Client: Which surface of the target does this antibody Fv cover? The target is a single-stranded DNA-binding protein from an Elusimicrobiota bacterium.

Target sequence: MVVQSYDENKVVLSGRLVQDPVLKYTLSKTPVLRFTLAVNTFYKDKKETLYIPVVAYSELALEVSSLIKKGTRIRVEGRLVNRKIKFSNEEEHKLVEVVANKIEVFAK

Starting Fv: VH: QVQLVESGGGVVQPGRSLRLSCAASGFTEIDLSEHWVRQAPGKGLEWVAVIYIPENVKYYADSVKGRFTISRDNSKNTLYLQMNSLRAEDTAVYYCARYVLKGPYSIETRWIWGQGTMVTVSS VL: DIQMTQSPSTLSASVGDRVTITCRASQSVGTNLAWYQQKPGKAPKLLIYKGDKLESGVPLRFSGSGSGTEFTLTISSLQPDDFATYYCQQKFSLYTFGQGTKVEIK

Predicted complex (target, then binder):
Amino acid sequence: MVVQSYDENKVVLSGRLVQDPVLKYTLSKTPVLRFTLAVNTFYKDKKETLYIPVVAYSELALEVSSLIKKGTRIRVEGRLVNRKIKFSNEEEHKLVEVVANKIEVFAK
Amino acid sequence: QVQLVESGGGVVQPGRSLRLSCAASGFTEIDLSEHWVRQAPGKGLEWVAVIYIPENVKYYADSVKGRFTISRDNSKNTLYLQMNSLRAEDTAVYYCARYVLKGPYSIETRWIWGQGTMVTVSS
Amino acid sequence: DIQMTQSPSTLSASVGDRVTITCRASQSVGTNLAWYQQKPGKAPKLLIYKGDKLESGVPLRFSGSGSGTEFTLTISSLQPDDFATYYCQQKFSLYTFGQGTKVEIK
Repeated sequence: MVVQSYDENKVVLSGRLVQDPVLKYTLSKTPVLRFTLAVNTFYKDKKETLYIPVVAYSELALEVSSLIKKGTRIRVEGRLVNRKIKFSNEEEHKLVEVVANKIEVFAK
Repeated sequence: QVQLVESGGGVVQPGRSLRLSCAASGFTEIDLSEHWVRQAPGKGLEWVAVIYIPENVKYYADSVKGRFTISRDNSKNTLYLQMNSLRAEDTAVYYCARYVLKGPYSIETRWIWGQGTMVTVSS
Repeated sequence: DIQMTQSPSTLSASVGDRVTITCRASQSVGTNLAWYQQKPGKAPKLLIYKGDKLESGVPLRFSGSGSGTEFTLTISSLQPDDFATYYCQQKFSLYTFGQGTKVEIK
């Protein structure tokens, strides 16, 4: 058995978009698609919802931008990253988001 | 069979203009981006311009910025490249290419290339 | 702009040889890299997309590897149909090509 010599960072999630995704283009002219995924889990009759930001870049962003909208159910594979957000009052917060490398769209 | 056909190439003098067309036939796919790529005789491939269909956003290679304009006519499903102030170094075969989505529930995609049209800029 | 550098520029090989072509990006492109084959007078043909994924209909002897700034196209056993020029292209920020690698008969 060979053990990896570096840490692992892989996330697989499924859920529904909470709002329509926003397609923009960076200063380096890369397509960027951002949205938030609502991931429901259940433990006995109790529902818990994770709200997690997701970002897709480049061709993946283009591929899914016309296929997903608010309420669309998808499966995302990617990695967790920190993203700094600076508020108007100069406070900085770190958010955790998923950088997607694969997205599958479920049929309704 | 789905095909892209370029036209509008020819021989022109420096400083003149040409408009290239790229007509699509047999398409029922969703366009994601459309491109012009050129290749000077005996040289490598050079990306020239893109139009991103979702947001109608356009970008150009530095070598053509300000002289070339990419556009499309949706009613004719045709991509254009307007080439102004042509220079000898613009001499090349010009290819159009499209990045398309195969279906509404799959992110399967493909690149479709035309056969090219020759532009020669010489005195 | 992201600069793409291929090596070697020209490669002489015999049928049956293992051929390796490399491509280096001036900054990270993640896995947003494609490999193309081009024969004289023809449009480029896509071989590998997203760094390591084989395009439909492309022979299994072709493979891609790498991410970030360093990428490799490998032909495990060169066939007569494989003598051509090969290009890498990054698709992360615009669509810059490498300068090409011509694979010739030794």

Consultant: It covers a strand-and-loop patch including L23, Y25, K29 and P31, and a helical face bearing E59, L62, E63 and L67. Nothing here is measured in a lab: structures and outcomes alike are computed predictions. Antibody residues are marked HC (heavy chain) or LC (light chain), and unmarked residues are the target's. Numbering is sequential along each chain.

Client: What's your verdict on HC E55F + HC I107L: a help, a hindrance, or neither?

Consultant: A predicted hindrance. In the starting design, our incumbent, HC E55 rests against L23 and Y25, and HC I107 against L67. One substitution adds an aromatic ring and the other moves a branch point, but the variant cannot be placed reliably, and neither can be singled out.

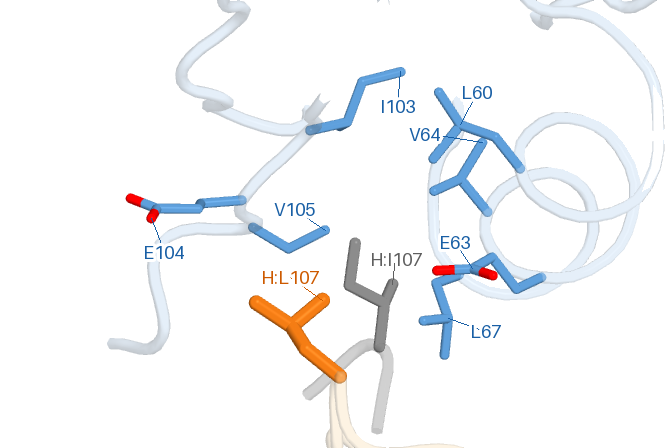
HC I107L near target V64, L67 and V105, with the old side chain gray, the new one orange and target residues blue. The close-ups each come from a single predicted structure, whose polar contacts are dashed; only those that persist from model to model count as bonds in the text.

Client: Which should bind more tightly, LC K91Q or the incumbent?

Consultant: The incumbent, by prediction. LC K91 forms a salt bridge with E59. The variant has no dependable pose, plausibly because neutral glutamine gives up that charge pairing.

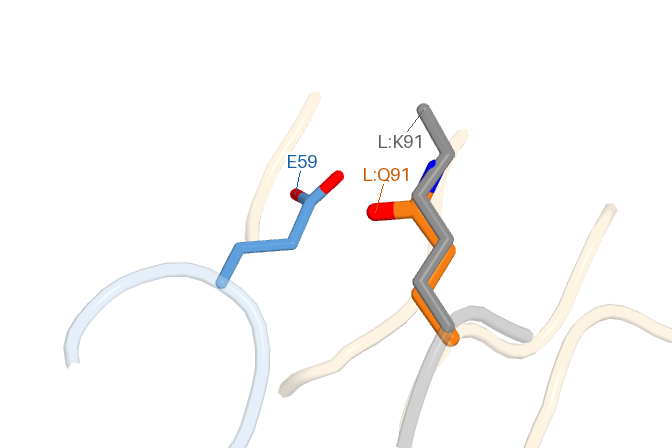
LC K91Q overlaid on the earlier pose, beside target E59.

Client: Does HC Y105F + HC W111N strengthen binding?

Consultant: No, predicted binding gets weaker. In CDR-H3, HC W111 hydrogen-bonds to E59, while HC Y105 has no lasting target contact. The much shorter asparagine may not reach E59, though the new contacts are uncertain and the lost tyrosine hydroxyl could also matter.

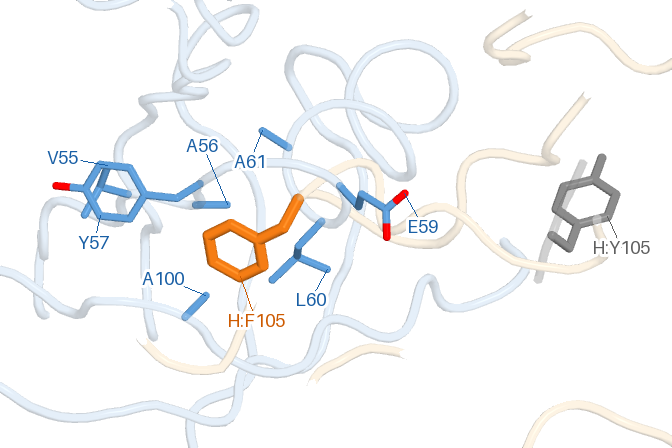
HC Y105F overlaid on the earlier pose, with target Y57, E59 and L60.

Client: Is HC Y59D likely to strengthen binding?

Consultant: No, it is expected to weaken it. The HC Y59 ring lies against Y25 and K29. Aspartate could in principle pair with that lysine, yet no convincing arrangement emerges, suggesting that the ring's surface matters more.

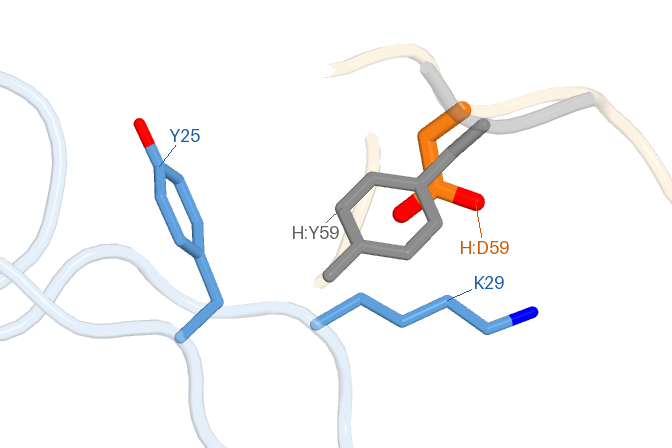
HC Y59D overlaid on the earlier pose, beside target Y25 and K29.

Client: What's the predicted effect of HC E55P + HC G103S?

Consultant: Negative. HC E55 touches L23 and Y25, HC G103 has no steady partner, and the variant's placement is unresolved. Adding proline and removing glycine both restrict the backbone, so either might distort its loop.

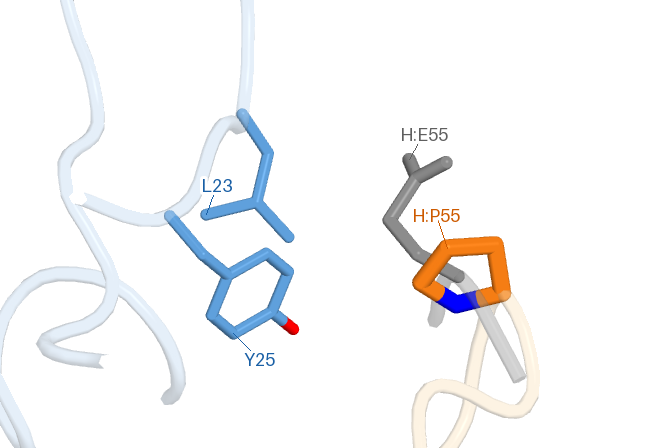
HC E55P beside target L23 and Y25.

Client: Would LC K50H disrupt binding?

Consultant: Yes, modelled binding suffers. LC K50 in CDR-L2 makes a salt bridge with E63. Histidine is shorter and mostly uncharged, which may be why this design finds no clear pose.

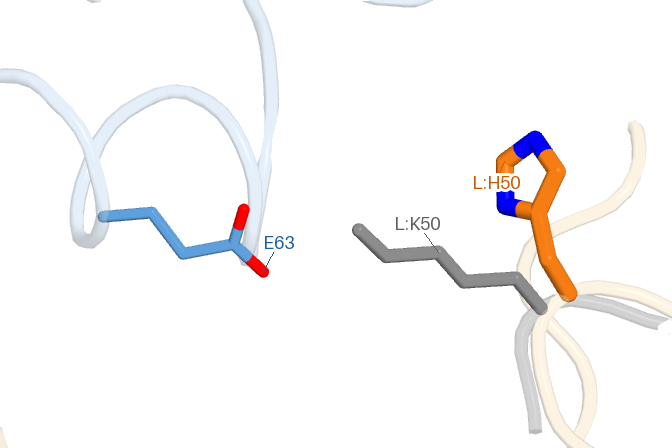
LC K50H overlaid on the earlier pose, beside target E63.

Client: Is HC Y52W a help, a hindrance, or neither?

Consultant: Neither, really, in the prediction. Tryptophan sits against Y25, P31 and L62 just as tyrosine does, so this patch seems to accept either large ring. HC P54 gains contact with L62 while HC Y59 loses Y25. The incumbent stays.

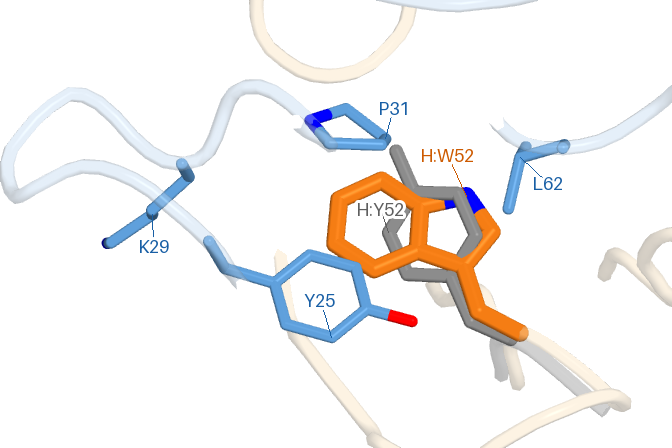
HC Y52W among target Y25, P31 and L62.

Client: Compare HC L32R with the incumbent: which binds more tightly?

Consultant: The incumbent is predicted to. HC L32 in CDR-H1 meets L62, leucine against leucine. Arginine leaves the docking uncertain, and is probably too long and polar for that greasy contact, despite the acidic E63 nearby.

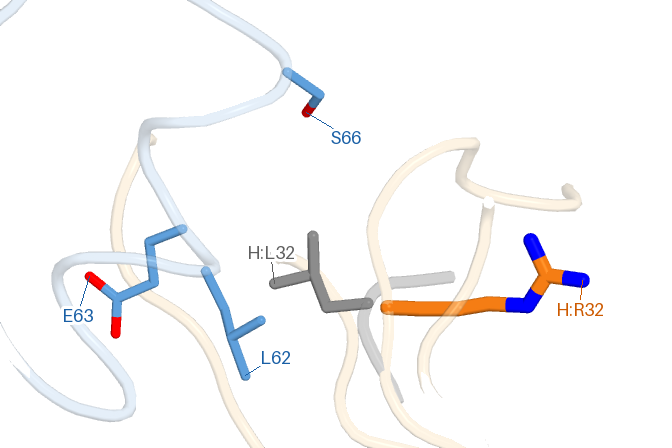
HC L32R overlaid on the earlier pose, near target L62, E63 and S66.

Client: Does HC S106D + LC L94A strengthen binding?

Consultant: No, computed binding weakens. HC S106 only grazes L67, and LC L94 leans on K29. Alanine may lose that packing, or aspartate may be unwelcome near an acidic helix. Without a trustworthy pose or separate substitutions, both remain possible.

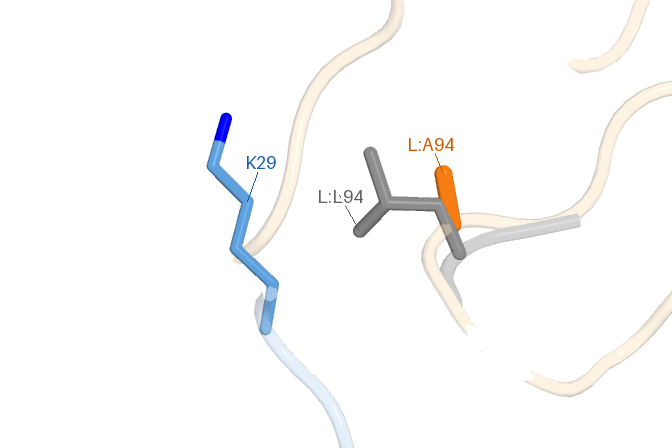
LC L94A overlaid on the earlier pose, beside target K29.

Client: Is HC Y59F likely to strengthen binding?

Consultant: No, it is predicted to be about neutral, so tyrosine stays. Phenylalanine keeps the contacts with Y25 and K29. Together with the aspartate result, this suggests that the ring does the work and the hydroxyl is dispensable.

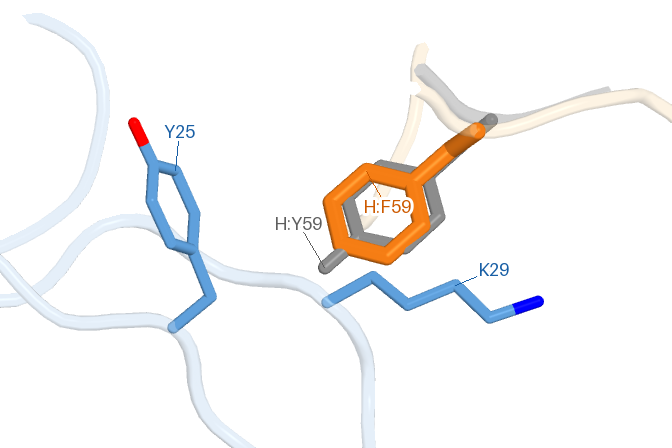
HC Y59F beside target Y25 and K29.

Client: What's the computed effect of HC T109S?

Consultant: Positive, and it becomes the incumbent. HC T109 in CDR-H3 presses against E63; serine keeps that contact and adds a hydrogen bond. Shedding threonine's methyl group may let the glutamate fit more comfortably.

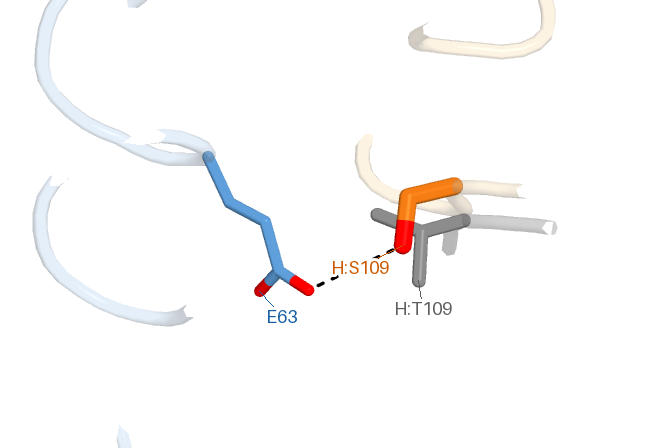
HC T109S beside target E63.

Client: Would LC L94K disrupt binding?

Consultant: Yes, predicted binding falls sharply. Leucine offers K29 a nonpolar surface, whereas lysine would set one positive charge beside another. Repulsion is a reasonable inference, though there is no reliable structure to confirm it.

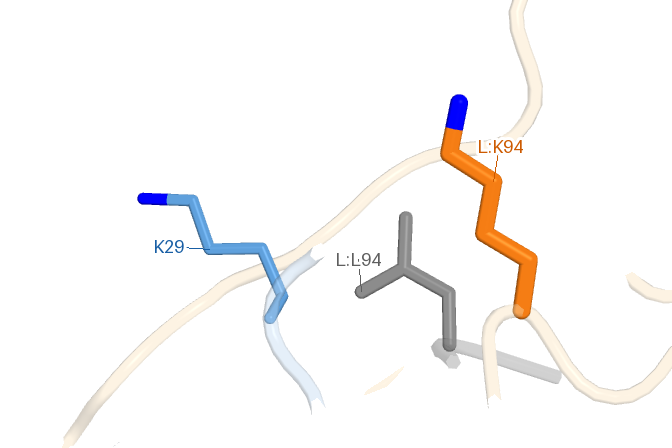
LC L94K beside target K29.

Client: Your verdict on HC S109A: help, hindrance, or neither?

Consultant: Neither, as modelled, so serine stays. Alanine loses the hydrogen bond and only brushes E63, while HC I107 picks up V105. Serine's advantage over threonine may therefore owe more to small size than to the hydrogen bond, unless the new contact compensates.

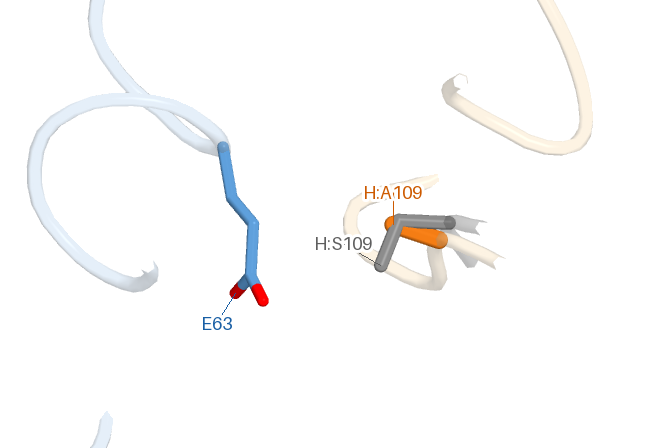
HC S109A beside target E63.

Client: Which binds more tightly, HC Y99H or the incumbent?

Consultant: The variant is predicted to, and it takes over. HC Y99 touches both E59 and E63 and hydrogen-bonds to E63. Histidine instead directs its packing and hydrogen bond to E59. The smaller polar ring may fit better beside these acids, even though HC P54 and HC E55 lose contact with L23.

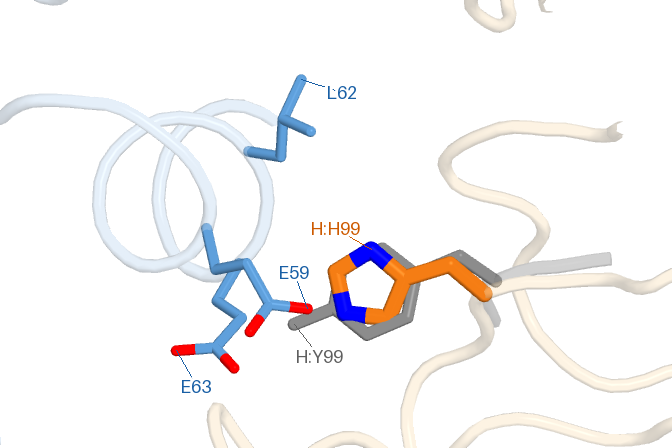
HC Y99H near target E59, L62 and E63.

Client: Does HC E55Q + LC G30Q strengthen binding?

Consultant: Yes, predicted binding strengthens, and both carry forward. HC E55 by now hydrogen-bonds to Y25, and glutamine keeps that bond without the charge. LC G30 has no regular contact, while LC Q30 just skims Y57 and R79. These small shifts don't clearly explain the gain or say which substitution earns it.

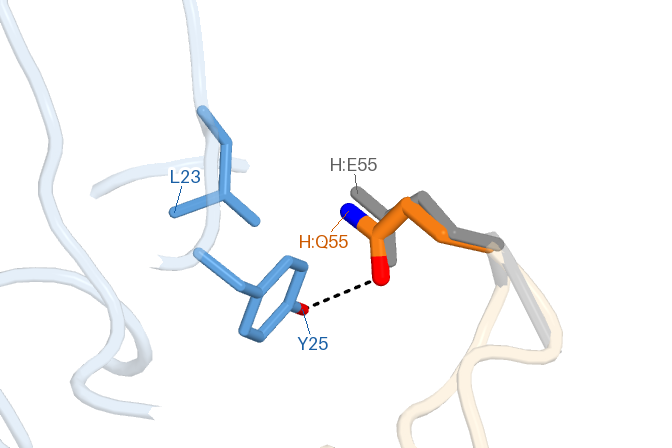
HC E55Q beside target L23 and Y25.

Client: Is HC Y52H + LC K91S likely to strengthen binding?

Consultant: No, it is expected to weaken it greatly. HC Y52 spans Y25, P31 and L62, and LC K91 still lies against E59, though now without the salt bridge. The variant has no credible pose; smaller side chains may leave either site underfilled.

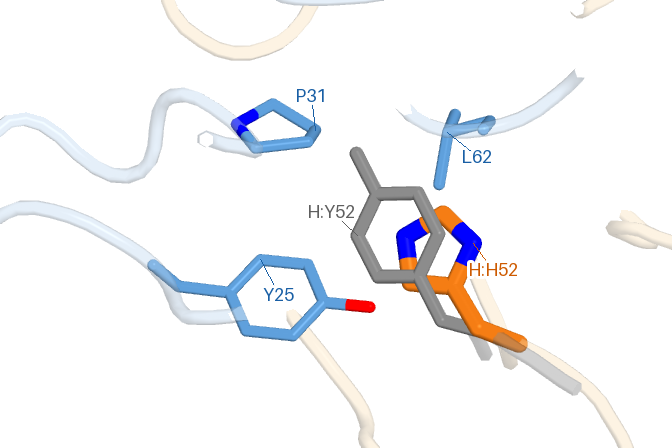
HC Y52H overlaid on the earlier pose, among target Y25, P31 and L62.

Client: Briefly, what's the predicted effect of HC Y52V + HC S109T?

Consultant: Strongly negative. Valine probably cannot cover Y25, P31 and L62 as the ring does, and threonine undoes the earlier favorable substitution beside E63. The new contacts are unresolved, and so is each substitution's share of the loss.

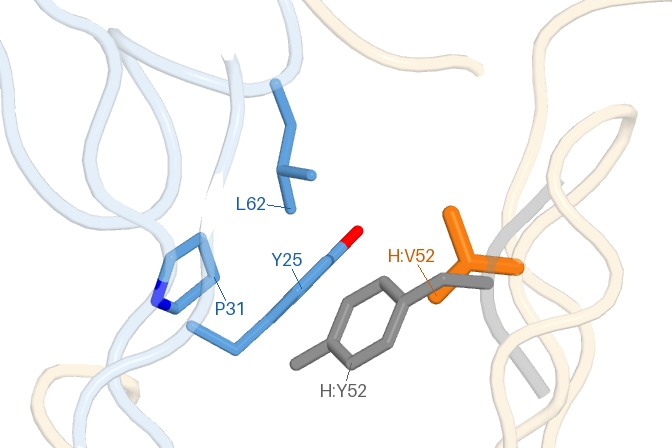
HC Y52V overlaid on the earlier pose, among target Y25, P31 and L62.

Client: Would HC E34M + HC Q55L disrupt binding?

Consultant: No, it enhances predicted binding, and both are kept. HC L55 trades glutamine's hydrogen bond to Y25 for nonpolar packing on it. Its neighbor HC P54 gains a backbone hydrogen bond to Y25 and contacts with L23 and L62. HC position 34 has no steady target contact before or after, but methionine might help indirectly by settling the loops, so the credit belongs to the pair.

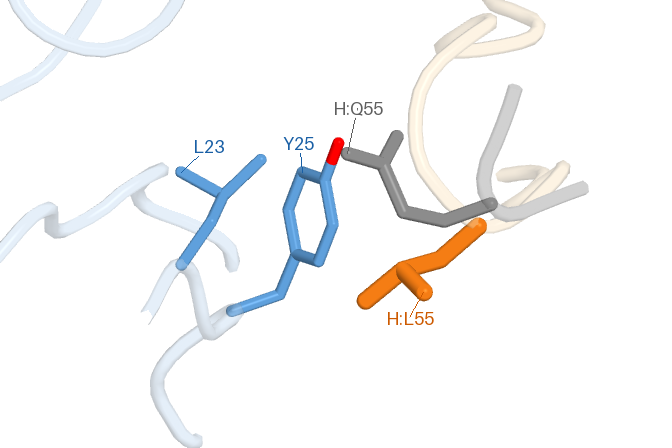
HC Q55L beside target L23 and Y25.

Client: Which design comes out best overall?

Consultant: That one, which differs from the start by HC E34M + HC E55L + HC Y99H + HC T109S + LC G30Q. It is predicted to bind far better than the starting Fv, with a confidently modelled interface.

Final Fv: VH: QVQLVESGGGVVQPGRSLRLSCAASGFTEIDLSMHWVRQAPGKGLEWVAVIYIPLNVKYYADSVKGRFTISRDNSKNTLYLQMNSLRAEDTAVYYCARHVLKGPYSIESRWIWGQGTMVTVSS VL: DIQMTQSPSTLSASVGDRVTITCRASQSVQTNLAWYQQKPGKAPKLLIYKGDKLESGVPLRFSGSGSGTEFTLTISSLQPDDFATYYCQQKFSLYTFGQGTKVEIK

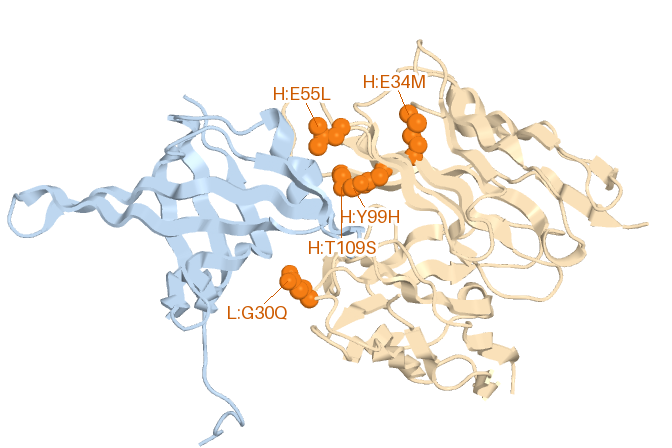
The whole final complex, with the target pale blue, the binder pale orange and side chains that differ from the start as orange spheres.

Client: So what does this target want from a binder?

Consultant: Around E59 and E63, the predictions favor positive charges and hydrogen-bond donors: LC K50, LC K91, HC H99 and probably HC W111. HC position 109 does best with a small side chain, serine or alanine.

Across L23, Y25, P31 and L62, they favor nonpolar cover: HC L32, HC P54, tyrosine or tryptophan at HC 52, and tyrosine or phenylalanine at HC 59. Leucine is favored at HC 55, at least alongside HC M34, and at LC 94 against K29.

They argue against removing either of those light-chain lysines, putting arginine at HC 32 or aspartate at HC 59, and especially placing lysine at LC 94 beside K29. Shrinking HC 52 also looks risky, although that evidence comes only from paired substitutions.